Designing a nanobody against an ArnR1-like winged helix domain

The target, an ArnR1-like winged helix-turn-helix domain-containing protein from Candidatus Bathyarchaeota: MSFNRKRDRIQIIADILRTCRSPQTQTYIRRQTCISYAVLQTCIVQLLLRQWLEETEADCGQKKLAITPKGTVFLEKSLELQKLAGIKSTRDPKLLSDLRR

The starting binder, a 121-residue nanobody: QVQLVESGGGLVQAGGSLRLSCAASGRGITIYAAGWFRQAPGKEREFVAVVVWNNGDTDYAHSVKGRFTISRDNAKNTVYLQMNSLKPEDTAVYYCAVLISPRGEPSKTYWGQGTQVTVSS

Here is the predicted structure of the unmutated complex.
């Protein structure tokens, strides 16, 4: 089994949660995480059911998704494990620019 | 205002099957998604399966993929979990969770009270 052919599910979930540290639309999340619409939809509903994401109330009918305290705990542990394992997220533009050593 | 009624749990021998049901009732509910979670003694609650309501797309925890099937019945506002090839490690309290939008409001997650599944070897 190859862990490096594409992001595994834990990495995808962490990327979604990181993107949602501030409230974001589904369109923005899809573009930032570069995953298919179908994968995004099943991940979002799972994360909402787990209460790791929440929907924000929008006055203009625009729904946004934001990370919760439960989601933040998971994200922090996931990032710590990635750091210990030497795994880096290539979907973070700031992280990519910081890797120019 | 929203009530979830779970059924179908019980005692079964390893290799056996069970079918869990969870019916959502209330006025003007719109279900966006439903899922099953479980909690074994001394362990944290874990994800089992999810279904997207409008198109039927599903996802599963690695540990149950190929053995469990989530499905839904739109007319009855009911989600099911067909559990086949059960193992003693599947022993847990199973909870349904439903993502529901009361008319014109943000969606909220509602939880059932849980149903015990015990798999003996």
């Amino acid at each position: 089994m190859s862990f490096n052919r594409k992001r595994d599910r834990i990495q995808i979930i962490a990327d979604i949660l990181r993107t949602c540290r501030s409230p974001q639309t589904q369109t923005y999340i899809r573009r930032q995480t570069c995953i298919s619409y179908a994968v995004l939809q099943t991940c979002i509903v799972q994360l909402l059911l787990r209460q790791w994401l929440e929907e924000t109330e929008a006055d203009c009918g625009q729904k946004k998704l934001a990370i919760t305290p439960k989601g933040t705990v998971f994200l922090e542990k996931s990032l710590e494990l990635q750091k210990l394992a030497g795994i880096k997220s290539t979907r973070d533009p700031k992280l990519l620019s910081d890797l120019r050593r | 205002q929203v009530q979830l009624v779970e059924s179908g749990g019980g005692l079964v021998q390893a290799g056996g099957s069970l079918r869990l049901s969870c019916a959502a009732s209330g006025r003007g509910i719109t279900i966006y998604a439903a899922g099953w979670f479980r909690q074994a003694p001394g362990k944290e609650r874990e994800f089992v399966a999810v279904v997207v309501w409008n198109n039927g797309d599903t996802d599963y925890a690695h540990s149950v993929k190929g053995r469990f099937t989530i499905s839904r019945d739109n007319a009855k506002n009911t989600v099911y979990l067909q559990m086949n090839s059960l193992k003693p490690e599947d022993t847990a309290v199973y909870y349904c969770a439903v993502l529901i939008s009361p008319r014109g409001e943000p969606s909220k997650t509602y939880w059932g009270q849980g149903t015990q599944v015990t798999v003996s070897s």

The site combines a helical face of the target, including Thr42, Val45, Leu48 and Leu49, with nearby Arg9 and strand residues such as Glu55 and Lys63. Numbering is sequential along each chain, not an antibody scheme. All structures and outcomes here are computed, and none has been checked by experiment. Each candidate adds swaps to the incumbent, the best design so far, and is compared with it.

1. What happens with p.Gly35Val, p.Asp57Leu and p.Ser107Arg together? The predicted effect is strongly negative. Originally, binder Gly35 grazes target Leu49, Asp57 grazes target Ala38 and Thr42, and Ser107 hydrogen-bonds to target Glu55. The candidate has no reliable binding mode, and no single swap can be blamed.

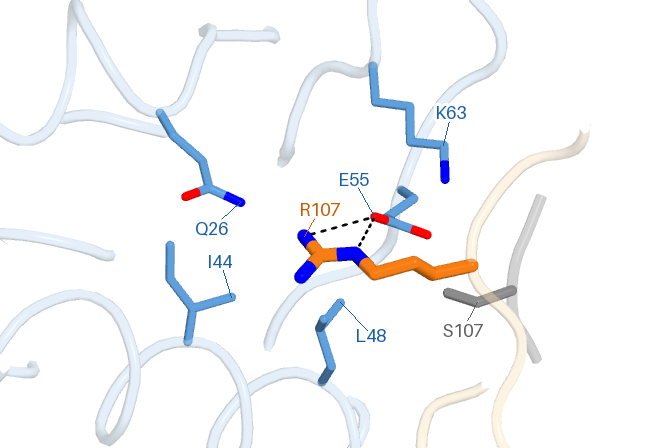
The p.Ser107Arg swap near target Leu48, Glu55 and Lys63, with the old side chain gray, the new one orange and target residues blue. Only one of the repeated predictions is pictured each time, with dashes for its possible hydrogen bonds; only those that persist from model to model count as bonds in the text.

2. How do p.Gly35Pro, p.Val50Glu and p.Leu99Val fare? The calculation heavily disfavors them, finding no dependable placement. Binder Val50 and Leu99 normally rest against target Leu49 and Leu48, respectively. A charge beside these leucines, a shorter residue 99 or a proline straining the fold could each be responsible.

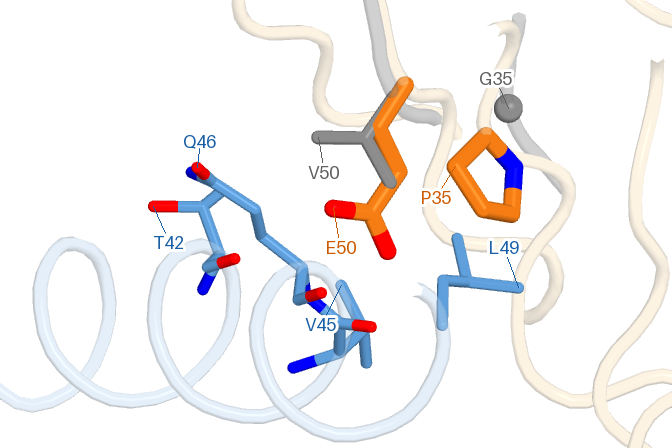
The p.Val50Glu and p.Gly35Pro swaps overlaid on the incumbent's pose, near target Val45, Gln46 and Leu49.

3. What about p.Val50Lys, p.Leu99Val and p.Pro106Ile? They are predicted to diminish binding sharply, leaving the complex uncertain. Besides both leucine contacts, they alter CDR3's Pro106, which lies against target Glu57. Lysine may suit the nonpolar patch no better than glutamate, but both candidates also shorten Leu99.

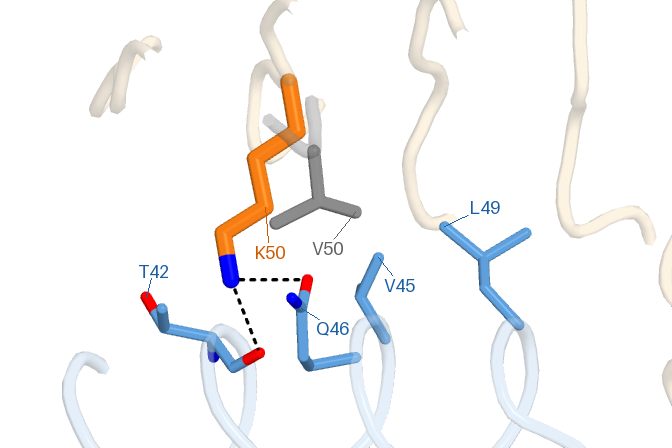
The p.Val50Lys swap near target Val45, Gln46 and Leu49.

4. What does p.Ala33Met do alone? Its predicted effect is severely negative. Ala33, in CDR1, sets its methyl group against target Val45, whereas with methionine no convincing complex forms. The longer side chain probably lacks room.

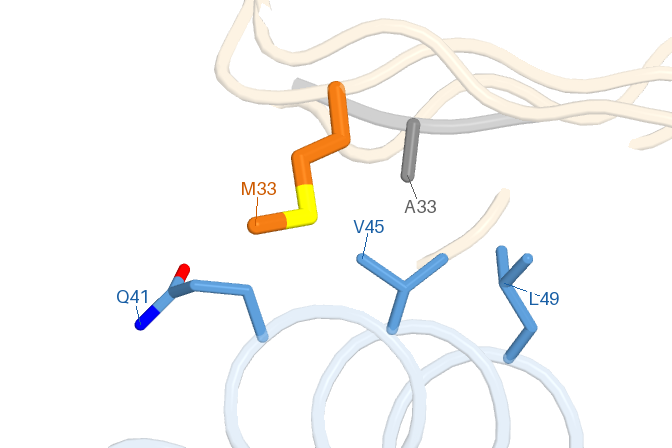
The p.Ala33Met swap near target Gln41, Val45 and Leu49.

5. How does the calculation treat p.Val52Tyr? It strongly disfavors the swap. Val52, in CDR2, nestles against target Thr42 and Val45. Tyrosine yields no trustworthy arrangement, suggesting that a ring is too bulky this close to the helix.

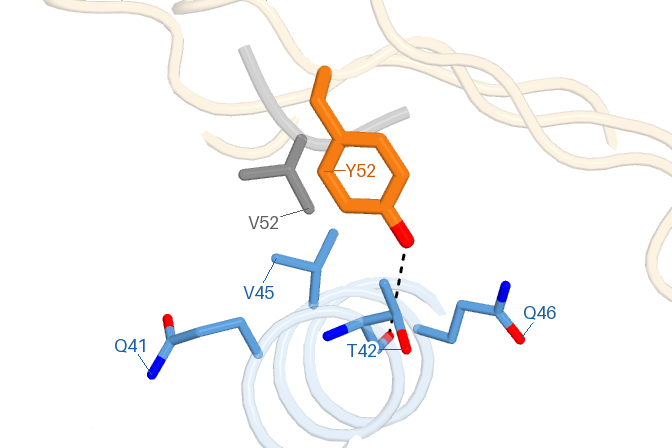
The p.Val52Tyr swap near target Gln41, Thr42 and Val45.

6. What follows from p.Asp59Leu? Predicted binding falls steeply, and the nanobody cannot be placed reliably. CDR2's Asp59 forms a salt bridge with target Arg9. Leucine is similar in size but uncharged, so the charge pairing likely matters.

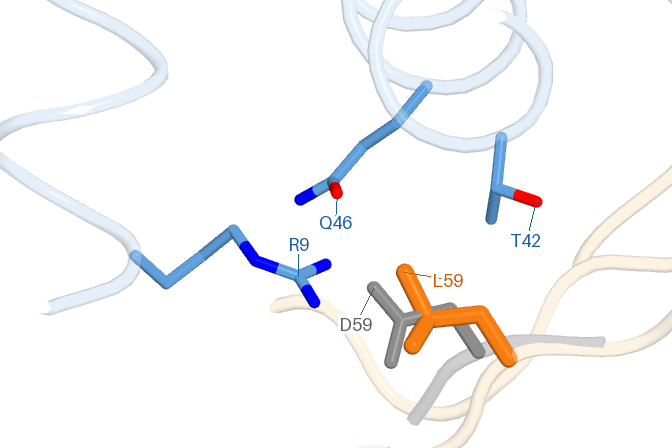
The p.Asp59Leu swap near target Arg9, Thr42 and Gln46.

7. Where do p.Ala34Tyr, p.Asp59Trp and p.Ala97Asp lead? To a large negative predicted effect, with no settled binding mode. Both binder alanines only brush target Leu49, and their replacements may disturb the nanobody's own packing. Tryptophan also removes the bridge to target Arg9, which could be enough by itself.

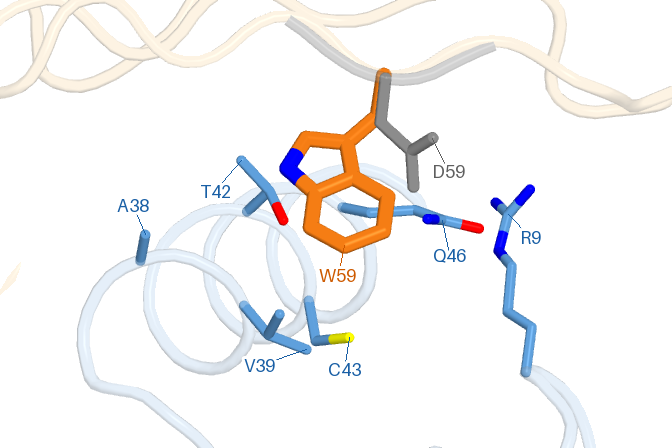
The p.Asp59Trp swap overlaid on the incumbent's pose, near target Arg9, Thr42 and Gln46.

8. What comes of p.Val50Tyr, p.Thr58Asn and p.Leu99Val? This candidate is heavily disfavored by the calculation and docks unconvincingly. Binder Thr58 only skims target Thr42, making the swaps facing target Leu49 and Leu48 likelier suspects. Every candidate altering Val50 also shortens Leu99, so those effects cannot be separated.

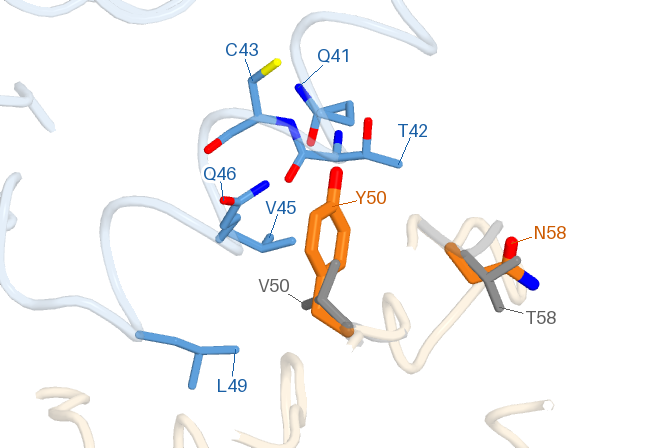
The p.Val50Tyr and p.Thr58Asn swaps overlaid on the incumbent's pose, near target Thr42, Val45 and Leu49.

9. How does p.Ala33Val compare with the incumbent? It is predicted to diminish binding greatly. Alanine's snug contact with target Val45 gives way to an uncertain complex. Apparently even two extra methyl groups crowd this spot.

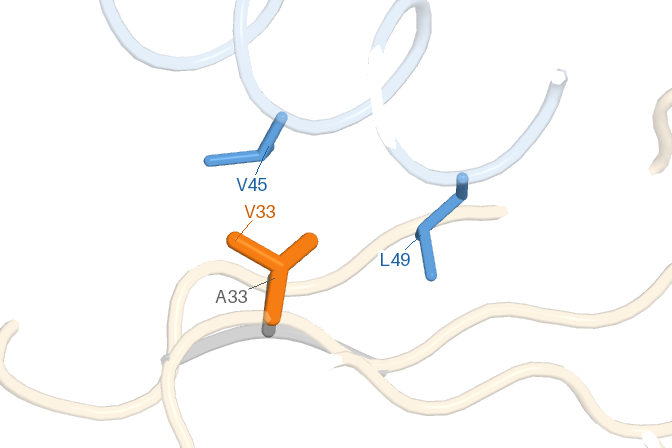
The p.Ala33Val swap overlaid on the incumbent's pose, near target Val45 and Leu49.

10. What do p.Asp57Phe, p.Ser107Ala and p.Thr109Arg achieve? The predicted effect is about neutral, so the incumbent stays. The nanobody shifts, Phe57 leans on target Thr42, and Ala107 loses serine's hydrogen bonds to target Glu55. Arg109 trades threonine's bond to the target's Leu48 backbone for bonds to its Leu49 backbone and Gln51, but approaches the like charge of target Lys70. Gains and losses may cancel.

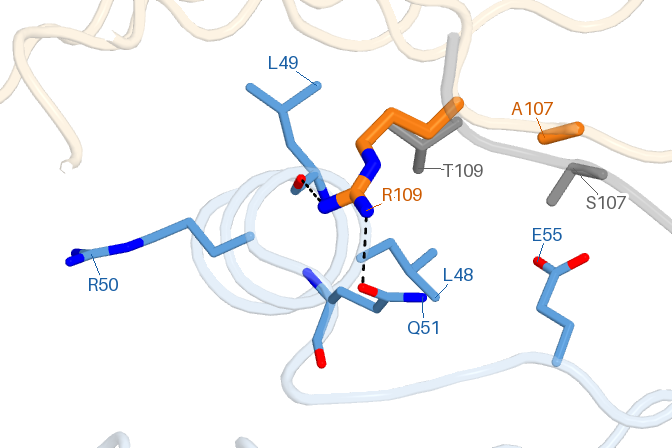
The p.Thr109Arg and p.Ser107Ala swaps near target Leu49, Gln51 and Glu55.

11. What is the effect of p.Asp57Gly? It is predicted to boost binding, and this candidate becomes the incumbent. CDR2's aspartate grazes target Ala38 and Thr42, and glycine only the latter, which explains little. Elsewhere, binder Val52 reaches target Gln41 and binder Glu105 makes a backbone hydrogen bond to target Lys63, while Thr109 loses its bond to target Leu48. Glycine may let the loop settle more comfortably.

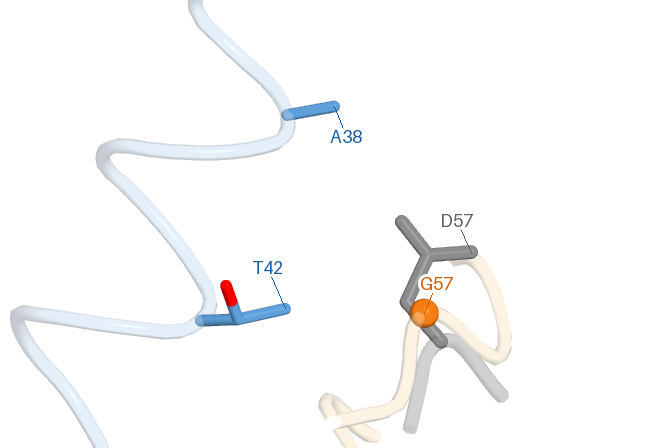
The p.Asp57Gly swap near target Ala38 and Thr42.

12. How does p.Leu99Met fare? The calculation disfavors it. Binder Leu99 rests on target Leu48, and methionine touches target Leu49 as well, so the contacts do not account for the decline. Leucine's branched, less flexible shape may simply fit better.

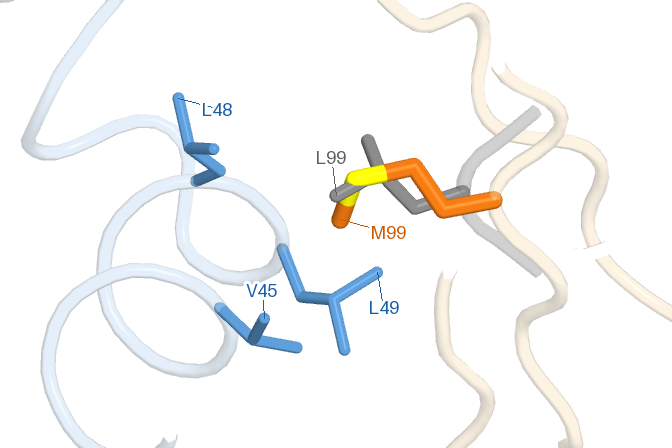
The p.Leu99Met swap near target Val45, Leu48 and Leu49.

13. Does p.Tyr32Lys make a difference? Predicted binding is essentially unchanged, and the swap is not kept. CDR1's Tyr32 hydrogen-bonds to target Gln41 and lies against target Val45, while lysine makes no lasting contact. Adjustments elsewhere, including Thr109's restored bond to the target's Leu48 backbone, may compensate.

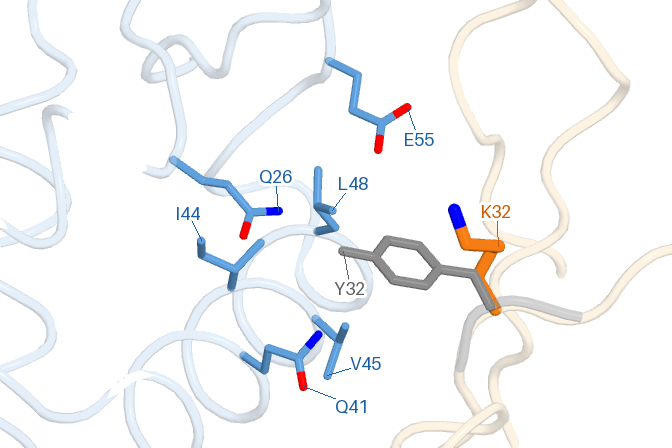
The p.Tyr32Lys swap near target Gln26, Gln41 and Val45.

14. What results from p.Asp59Tyr, p.Pro106Ser and p.Thr109Pro? The predicted effect is strongly negative, with no credible complex. The swaps remove the salt bridge to target Arg9 and alter CDR3 where Pro106 meets target Glu55 and Glu57 and Thr109 meets target Leu49. This fits the earlier losses at Asp59, though any of the three could contribute.

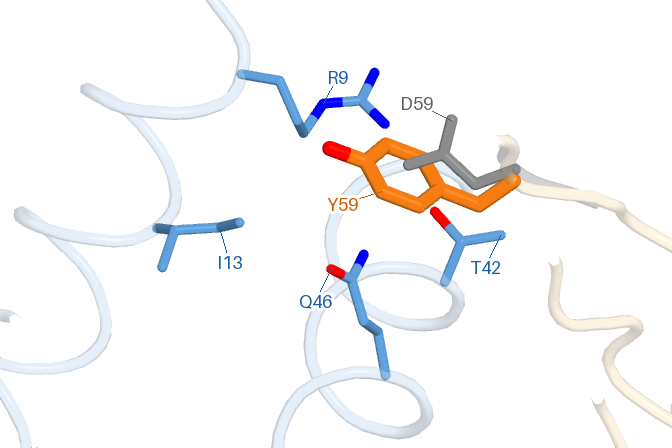
The p.Asp59Tyr swap overlaid on the incumbent's pose, near target Arg9, Ile13 and Thr42.

15. What does p.Thr109Arg do on its own? The calculation favors it, and it joins p.Asp57Gly in the incumbent. Threonine merely rests against target Leu49. Arginine keeps that contact, extends along target Gln51, and hydrogen-bonds to both Gln51 and the Leu49 backbone. Its long stem and polar tip seem suited to the helix's end. Binder Leu99 also gains contact with target Val45 and Leu49.

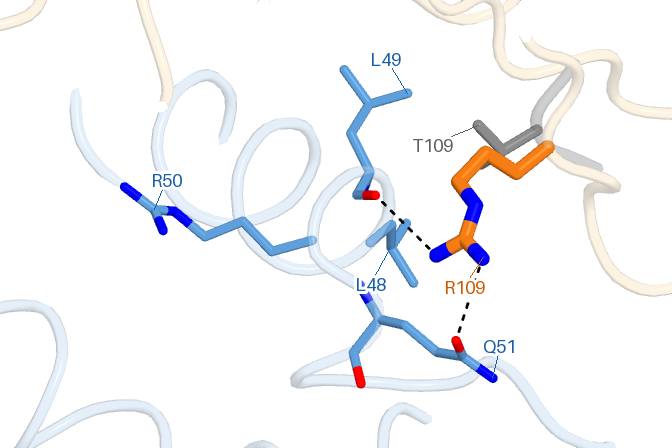
The p.Thr109Arg swap near target Leu49, Arg50 and Gln51.

16. How do p.Ala33Gly, p.Pro106Val and p.Ser107Leu work together? Their predicted effect is positive, and all three are carried forward. Gly33 eases away from target Val45. Val106 extends proline's contact with target Glu55 to target Thr56 and Lys63. Leu107 gives up serine's side-chain hydrogen bond to Glu55 but keeps the backbone one and lies against that residue. Fuller coverage of the strands may help, though no swap can take the credit alone.

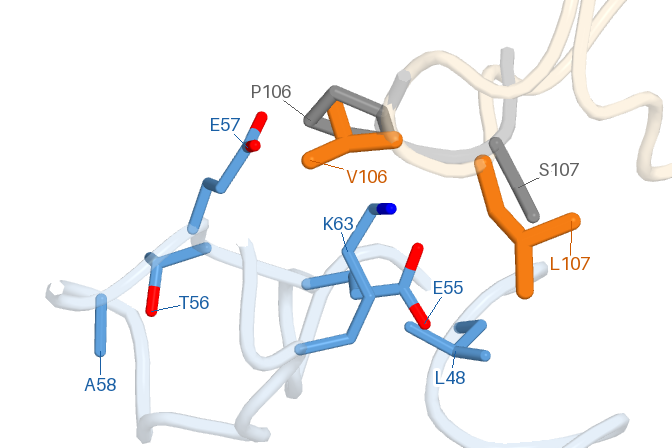
The p.Pro106Val and p.Ser107Leu swaps near target Glu55, Thr56 and Lys63.

17. What happens with p.Val52Glu? It is predicted to diminish binding. Binder Val52 now touches target Gln41 and Thr42, while glutamate touches Gln41 and Val45 without gaining a salt bridge. Partly burying an unpaired charge is a plausible cost.

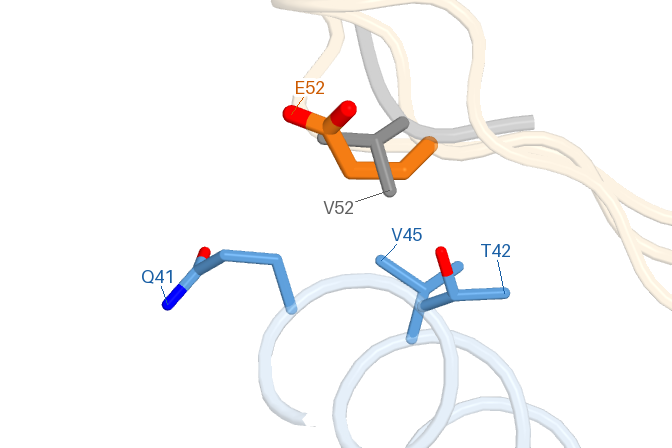
The p.Val52Glu swap near target Gln41, Thr42 and Val45.

18. And with p.Val52Phe? The calculation disfavors it severely. Valine's fit against target Gln41 and Thr42 is replaced by an unreliable arrangement. Since tyrosine behaves alike, the ring's bulk seems a likelier cause than tyrosine's hydroxyl.

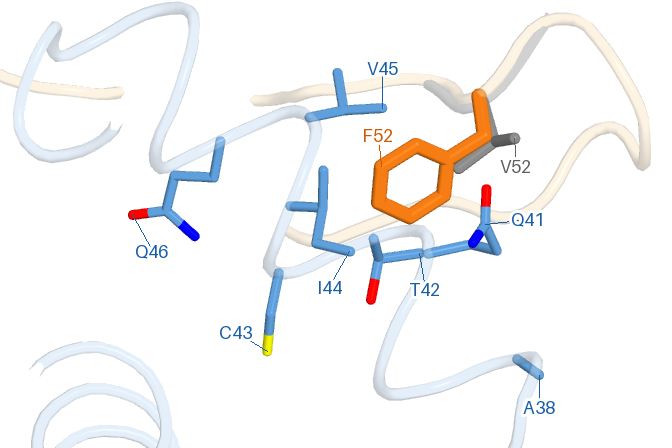
The p.Val52Phe swap overlaid on the incumbent's pose, near target Gln41, Thr42 and Val45.

19. What does p.Glu105Tyr bring? The predicted effect is negligible, and the incumbent stands. CDR3's Glu105 only brushes target Glu55 and Lys63, and tyrosine only Lys63, so this side chain probably contributes little.

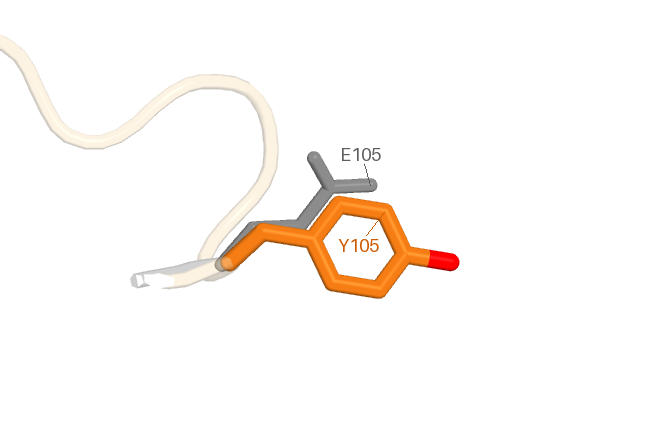
The p.Glu105Tyr swap, with no target residue close enough to be drawn.

The best design is candidate 16, carrying p.Ala33Gly, p.Asp57Gly, p.Pro106Val, p.Ser107Leu and p.Thr109Arg. The calculation strongly favors it over the start and models its interface confidently.

Its sequence: QVQLVESGGGLVQAGGSLRLSCAASGRGITIYGAGWFRQAPGKEREFVAVVVWNNGGTDYAHSVKGRFTISRDNAKNTVYLQMNSLKPEDTAVYYCAVLISPRGEVLKRYWGQGTQVTVSS

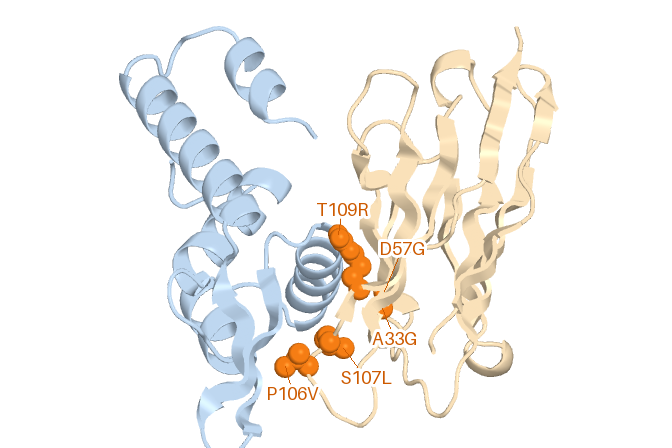
The final complex, with the target pale blue, the binder pale orange and side chains that differ from the start as orange spheres.

The predictions favor a close, largely nonpolar fit over the target's Val45, Leu48 and Leu49, provided by binder Val50 and Leu99, with compact Val52 beside them. Framework Phe37 and Phe47, never varied, cover target Gln46, Leu49 and Arg50. Around this core, they favor aspartate at binder position 59 for target Arg9, arginine at 109 for target Gln51 and the Leu49 backbone, and glycine at 57. At the target's strands, they favor backbone hydrogen bonds to Glu55 and Lys63, with nonpolar side chains at binder 106 and 107, tested together with glycine at 33. Binder positions 32 and 105 each tolerate the one swap tried. The predictions argue against anything larger than alanine at 33, rings or a negative charge at 52, methionine at 99, and giving up the salt bridge at 59.